# A minibinder on the aromatic surface of a DUF6876 protein

The surface this binder covers is a patch of aromatic side chains, interrupted by acidic residues and bordered by loops with exposed backbone. It belongs to a DUF6876 domain-containing protein from Cyanophyceae, and the 63-residue minibinder meets it mainly through its second and third helices.

Target: MKIYIEVKVVESVEKINAKFKQLIGSDVIYQHWLGMRYTSGIKYLAEAAECFWLLDAIASHQNPYLLSNPQLQEFQIWRLVVQDKSGILICELDTNQEVMRQEIPYTNFPLPHIKLYLVQKVLLLPNEY

Starting binder: MKFKYKGKDVTLEELEERAKTLKFEPYAQKFVNMAIDVLKQDPGNDSAFYGLADHVDQAKEYN

Predicted complex (target, then binder):
């Protein structure tokens, strides 16, 4: 009986839940000046780590070269790896499937590694995916 | 327009003046130039301002 009640409501609830997922947890969505969108969690990260330059870099790669792959239009993994004040910014299709990298000759980014997701054109923290 | 950056009020004019005295990596110079242009058209643009400020701050460290 419990299953049938949820199935009966599921079409309406499923549409509502899909809309909530698209809204990324009722958070405010910001737009980067290059057009990429991001969550308030990403905004907090960018402020706290002083890394709006990282948003610049990721947003700049949202171009016909990268987006010629339809899978990357829906989902991208972005990793920044830092060693000795230099970094490598890496885009992946899926875990360990690198599609591009960009050398960052100098960065003061405070962590040795960070991973971010771009999901349906919205940049997210890992815990927001 | 003023923004808080590292606990201080900072303006676009101040960032532009600092940028004139710094050498940027080529990719960073591109973003600096574009962000300044954006901010002249849209002075309240947070992401452009903080991106510019971050690039300037990083450049000061290695200049």
């Amino acid at each position: 009986m419990k299953i049938y009640i949820e199935v009966k409501v599921v079409e309406s609830v499923e549409k509502i839940n899909a809309k909530f997922k698209q809204l990324i947890g009722s958070d405010v969505i910001y737009q980067h000046w290059l057009g990429m969108r991001y969550t308030s969690g990403i905004k907090y990260l960018a402020e706290a780590a002083e890394c709006f330059w990282l948003l610049d870099a990721i947003a700049s790669h949202q171009n016909p070269y990268l987006l010629s792959n339809p899978q990357l239009q829906e989902f991208q993994i972005w990793r920044l790896v830092v060693q000795d004040k230099s970094g490598i910014l890496i885009c992946e299709l899926d875990t360990n499937q690198e599609v591009m990298r960009q050398e960052i000759p100098y960065t003061n980014f405070p962590l040795p590694h960070i991973k971010l997701y771009l999901v349906q054109k919205v940049l997210l923290l890992p815990n927001e995916y | 327009m003023k923004f808080k950056y590292k606990g201080k009020d900072v303006t676009l004019e101040e960032l532009e003046e600092r940028a004139k005295t710094l050498k940027f990596e080529p990719y960073a110079q591109k973003f600096v130039n574009m962000a300044i242009d954006v901010l002249k058209q849209d002075p309240g643009n947070d992401s452009a301002f903080y991106g510019l400020a971050d690039h300037v701050d990083q450049a000061k460290e290695y200049n």

Every structure and effect described here comes from a computational model of the interface, not from measurement. Each mutant is compared with the baseline, the best design so far, which at first is the starting binder.

## Helix 2 beside target W33

What does A35Y do in helix 2? It is predicted to destabilize the complex. The alanine only grazes target W33, while tyrosine lies against it and hydrogen bonds to target D56. But the binder shifts, and despite new contacts elsewhere, its Y27 leaves target I104 and P105 and its F31 leaves target W33. The ring may be too large for the original arrangement.

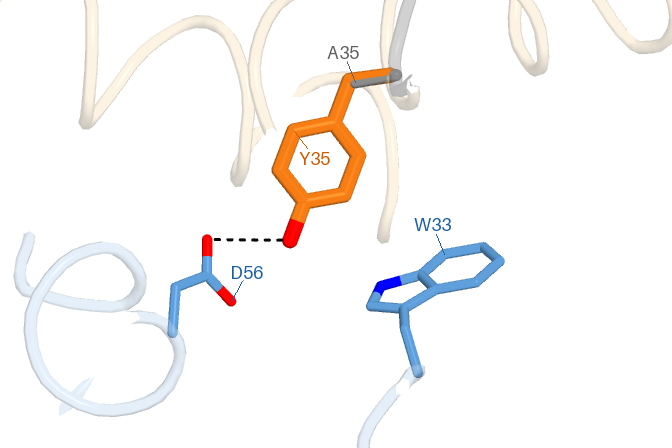
A35Y near target W33 and D56, with the old binder overlaid on the new pose, the old side chain gray, the new one orange and target residues blue. Dashes in these pictures mark polar contacts in a single prediction; the description keeps to bonds found in a majority of the models.

## Helix 3 and the flanking loops

How does S47H/Q58L/Y62W fare? Computed binding falls sharply. In the baseline, binder S47 hydrogen bonds to the backbone of target W33, Q58 bonds to target T107 and N108, and Y62 rests on target Y106. The mutant has no reliable placement, and the blame cannot be divided among its edits.

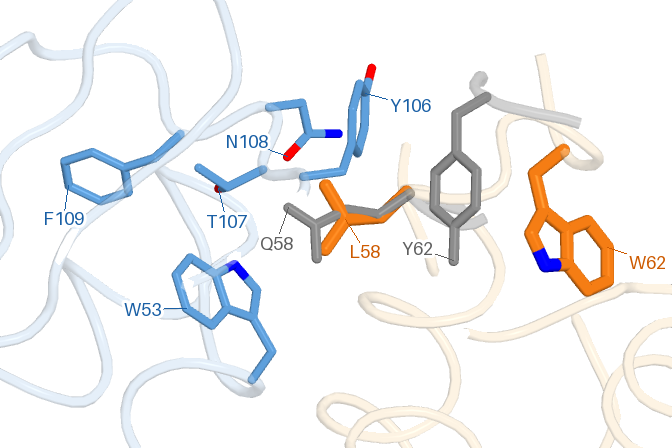
Q58L and Y62W overlaid on the earlier pose, near target W53 and Y106 through F109.

What about D57F in helix 3? The predicted effect is strongly negative. Binder D57 sits near target E50, so removing its charge might seem to relieve repulsion. Yet the mutant cannot be docked with confidence, which the old contacts do not explain.

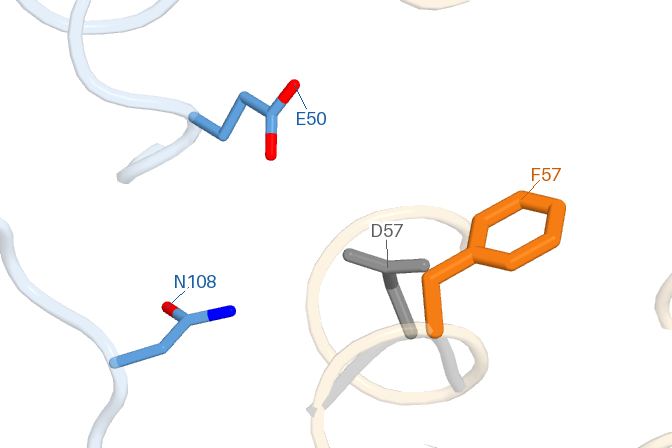
D57F overlaid on the earlier pose, beside target E50 and N108.

What happens with S47L alone? It is a far poorer predicted binder, with no dependable pose. The serine nestles against target H32 and F52 while bonding to the W33 backbone. Leucine is bulkier and has no hydroxyl, so it probably suits this partly polar spot badly.

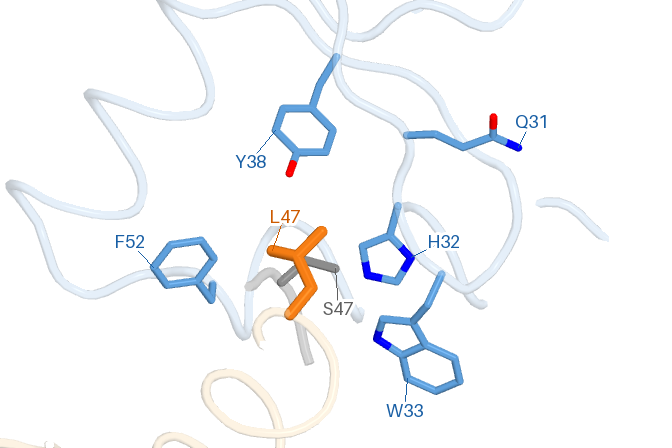
S47L among target Q31, H32, W33, Y38 and F52.

Does E25Y/A35G/Y62F help or hurt? It is expected to hurt badly. The original residues meet target P105, W33 (faintly) and Y106, respectively, and the mutant's placement is uncertain. Glycine could loosen helix 2, but this mutant does not isolate it.

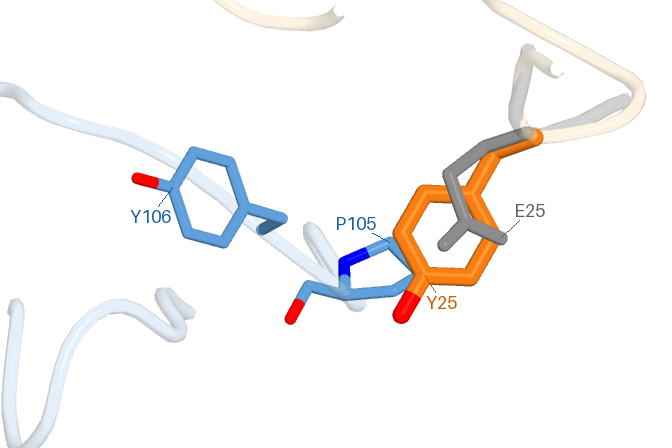
E25Y overlaid on the earlier pose, near target P105 and Y106.

Where does E25V/N45I/D46Q lead? Computed binding goes down steeply. Binder V25 keeps the contact with target P105, I45 engages target W33 more fully than asparagine does, and position 46 still only skims target K43. Binder E61 loses its hydrogen bond to target N108, though that seems too little to explain so large a drop.

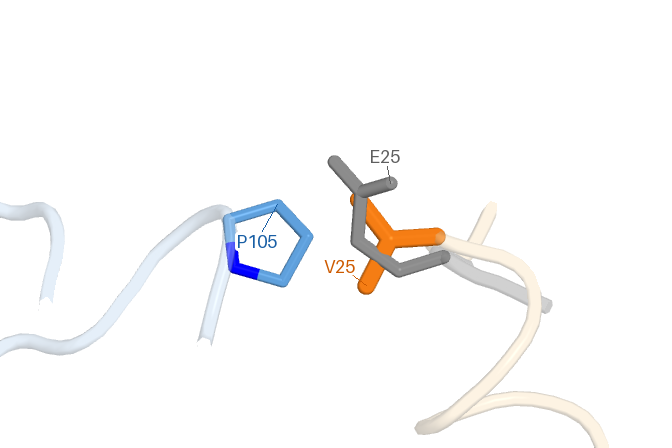
E25V beside target P105.

How does helix 3 take H55F/E61D/Y62A? The combination is predicted to destabilize the complex severely, leaving no trustworthy pose. Binder H55 normally lies against target W53 and hydrogen bonds to target D56, while E61 bonds to target Y106 and N108, and Y62 touches Y106. Phenylalanine cannot replace the histidine's bond, and aspartate may not reach as far as glutamate.

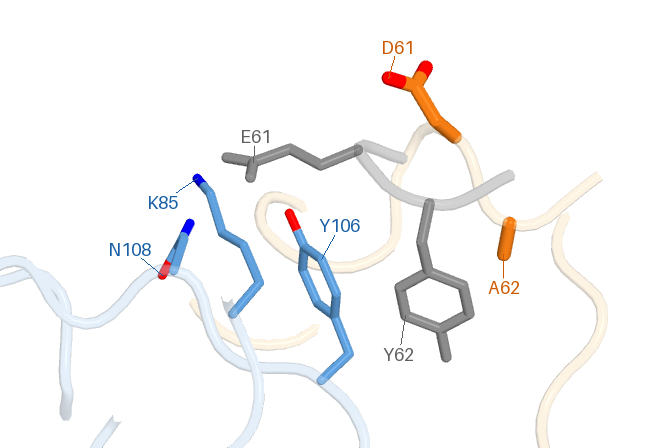
E61D and Y62A overlaid on the earlier pose, near target K85, Y106 and N108.

And G51S/H55M/E61I? This is a much poorer predicted binder, whose position on the target is unresolved. Binder G51 lies just within reach of target F52, W53 and D56, where a side chain might crowd. Methionine and isoleucine also lack the hydrogen bonding groups of binder H55 and E61, so any of the edits could contribute.

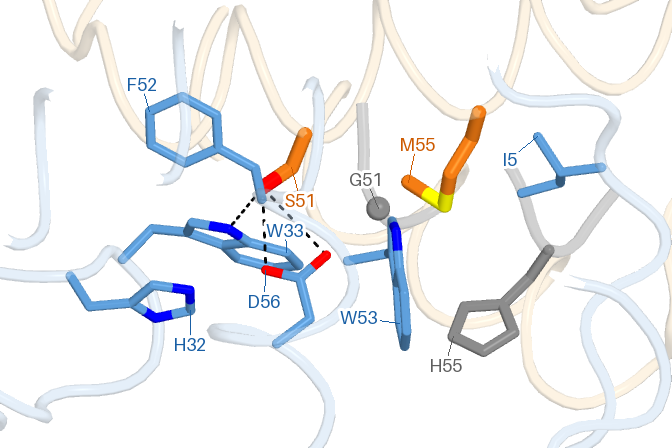
G51S and H55M near target H32, W33, F52, W53 and D56.

What is the effect of D54H? It is expected to hurt greatly, and no convincing pose emerges. Binder D54 fits against target E50 and W53 and hydrogen bonds to the backbone of target C51 and F52. A compact carboxylate is well suited to backbone NH groups, and a histidine ring probably cannot copy that geometry.

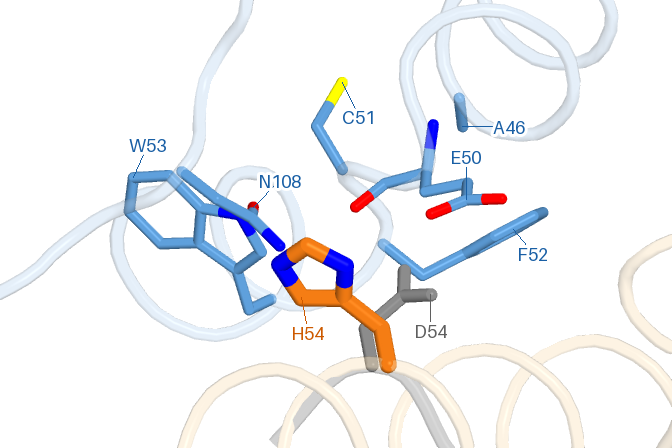
D54H overlaid on the earlier pose, near target E50, C51, F52 and W53.

## From target Q102–Y106 to the aromatic center

What does Y27H do in helix 2? Computed binding drops a long way. Tyrosine covers target I104 and P105, whereas histidine merely brushes target Q102. Binder Q58 and E61 also lose contacts along target T107 and N108. The smaller, more polar ring seems a poor match for this hydrophobic ledge.

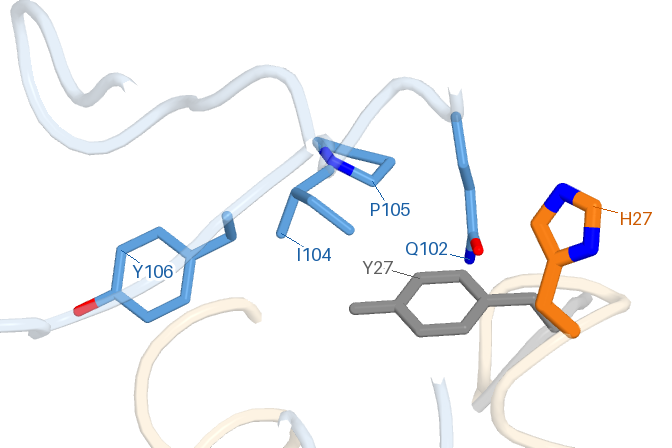
Y27H near target Q102, I104, P105 and Y106.

How does Y62A fare by itself? It is predicted to stabilize the complex, and it joins the baseline. Alanine still touches target Y106 from the end of helix 3, so the large ring appears unnecessary. Binder Y27 loses touch with target P105, and the contacts do not clearly explain the gain. The result does suggest that the trouble with H55F/E61D/Y62A lies in its other edits.

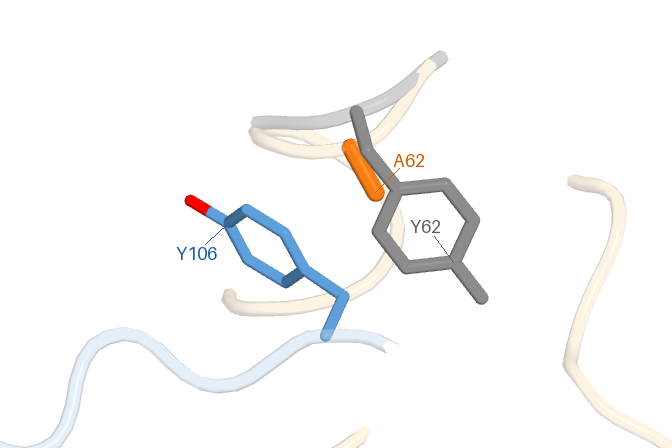
Y62A beside target Y106.

What comes of N45R/S47A/D54S? The predicted effect is heavily negative, with no secure placement. Binder N45 has only a glancing contact with target W33, but S47 and D54 both hydrogen bond to target backbone. Removing one's hydroxyl and the other's carboxylate is a plausible cause, though the arginine may also matter.

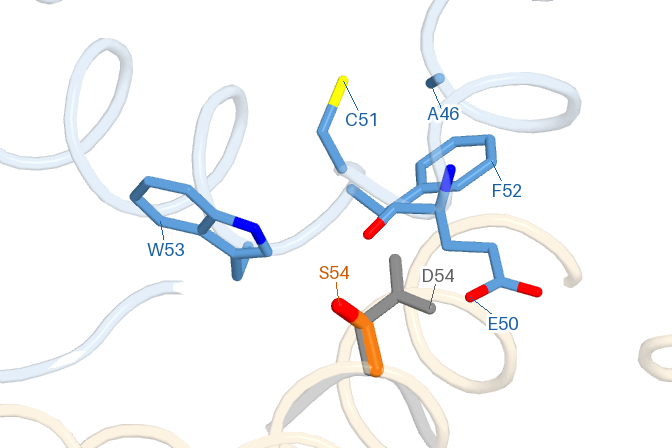
D54S overlaid on the earlier pose, near target A46 and E50 through W53.

What about E14T/Y27W/F31L? Computed binding rises sharply, and all three edits join Y62A in the baseline. Where binder Y27 meets target I104, tryptophan also spans target W53 and Q102. Leucine at 31 stays against target W33 and D56 but gives up the phenylalanine's contacts with target L34, A57 and S60. Binder A35 settles onto target W33, while Q58 leaves target Y106.

The broader ring and its smaller neighbor may together seat helix 2 better. Position 14, in helix 1, makes no lasting target contact before or after, but no edit can be credited separately.

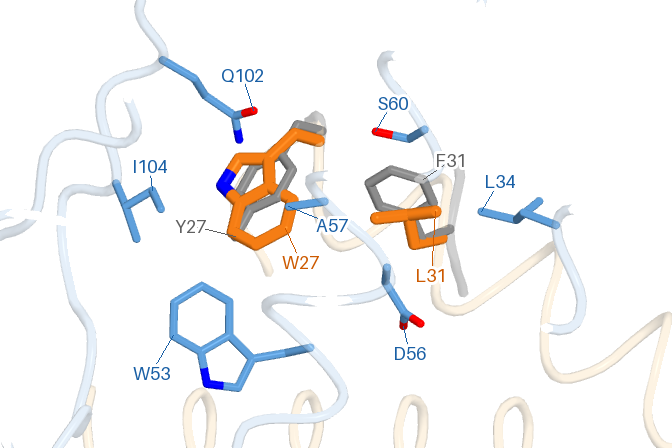
Y27W and F31L among target L34, W53, D56, A57, S60, Q102 and I104.

## Around target W33, F52 and D56

Does K8F/A35L/Y50S help or hurt? It is expected to hurt severely, and the pose becomes uncertain. Binder K8 has no steady partner on the target, A35 sits against target W33, and Y50 leans on target F52. Leucine may crowd position 35, as tyrosine seems to, while serine probably gives up the aromatic packing at 50.

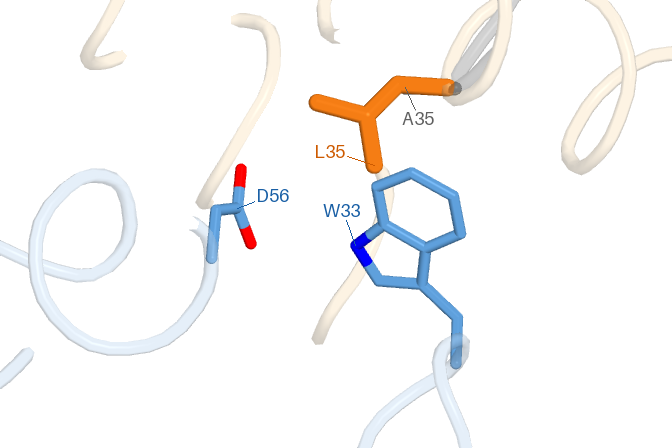
A35L overlaid on the earlier pose, beside target W33 and D56.

How does N45M/S47N/Q58I compare? Computed binding is about the same, so the baseline stays. Binder M45 makes fuller contact with target W33. N47 keeps the serine's contacts and adds hydrogen bonds to target Y38 and the Q31 backbone. I58 loses the glutamine's bonds to target T107 and N108 but lies against target W53, Y106 and N108. Gains and losses may cancel, and position 47 evidently has room for a somewhat larger polar group.

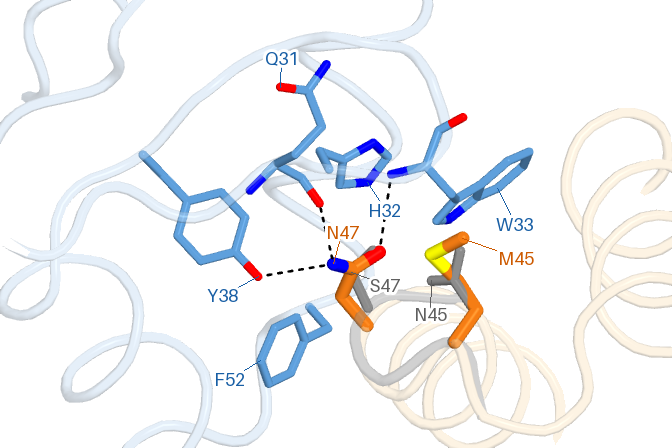
S47N and N45M near target Q31, H32, W33, Y38 and F52.

What does H55E do in helix 3? It makes a far poorer predicted binder. Glutamate still touches target W53 but loses the hydrogen bond to target D56, whose negative charge probably repels it. Contacts also lapse between binder W27 and target W53, binder S47 and target H32, and binder E61 and target N108.

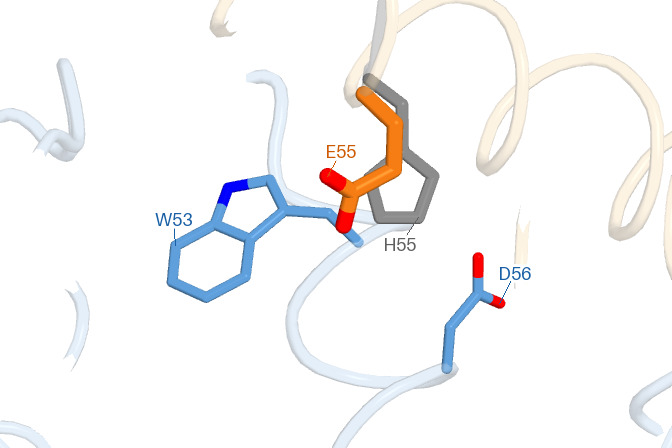
H55E beside target W53 and D56.

## What this surface wants

The best design is E14T/Y27W/F31L/Y62A, a far better predicted binder than the start, with a confidently modelled interface.

Final binder: MKFKYKGKDVTLETLEERAKTLKFEPWAQKLVNMAIDVLKQDPGNDSAFYGLADHVDQAKEAN

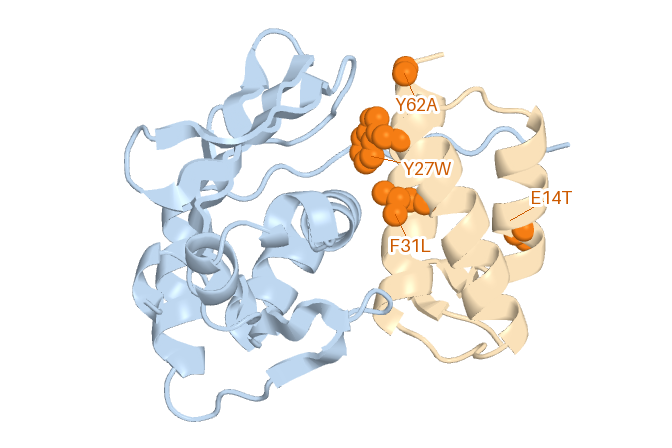
The final complex, with the target pale blue, the binder pale orange and side chains that differ from the start as orange spheres.

On helix 2, the predictions favor fitted hydrophobic packing: a broad aromatic at 27 across target W53, Q102 and I104, paired with leucine at 31. Binder L31, M34, A35 and V38 gather around target W33, and position 35 appears best left as alanine.

On helix 3, they favor precise polar contacts: serine, or perhaps asparagine, at 47 and aspartate at 54 for the target's exposed backbone, and histidine at 55 for target D56. Binder Y50 and E61 seem worth keeping, though they change only alongside other edits, and so does D57 despite its acidic neighbor. Position 58 can accept isoleucine in at least one combination, and alanine is preferred to tyrosine at 62.

The predictions argue against histidine at 27 or 54, bulk at 35, leucine at 47, phenylalanine at 57 and an acid at 55 facing target D56.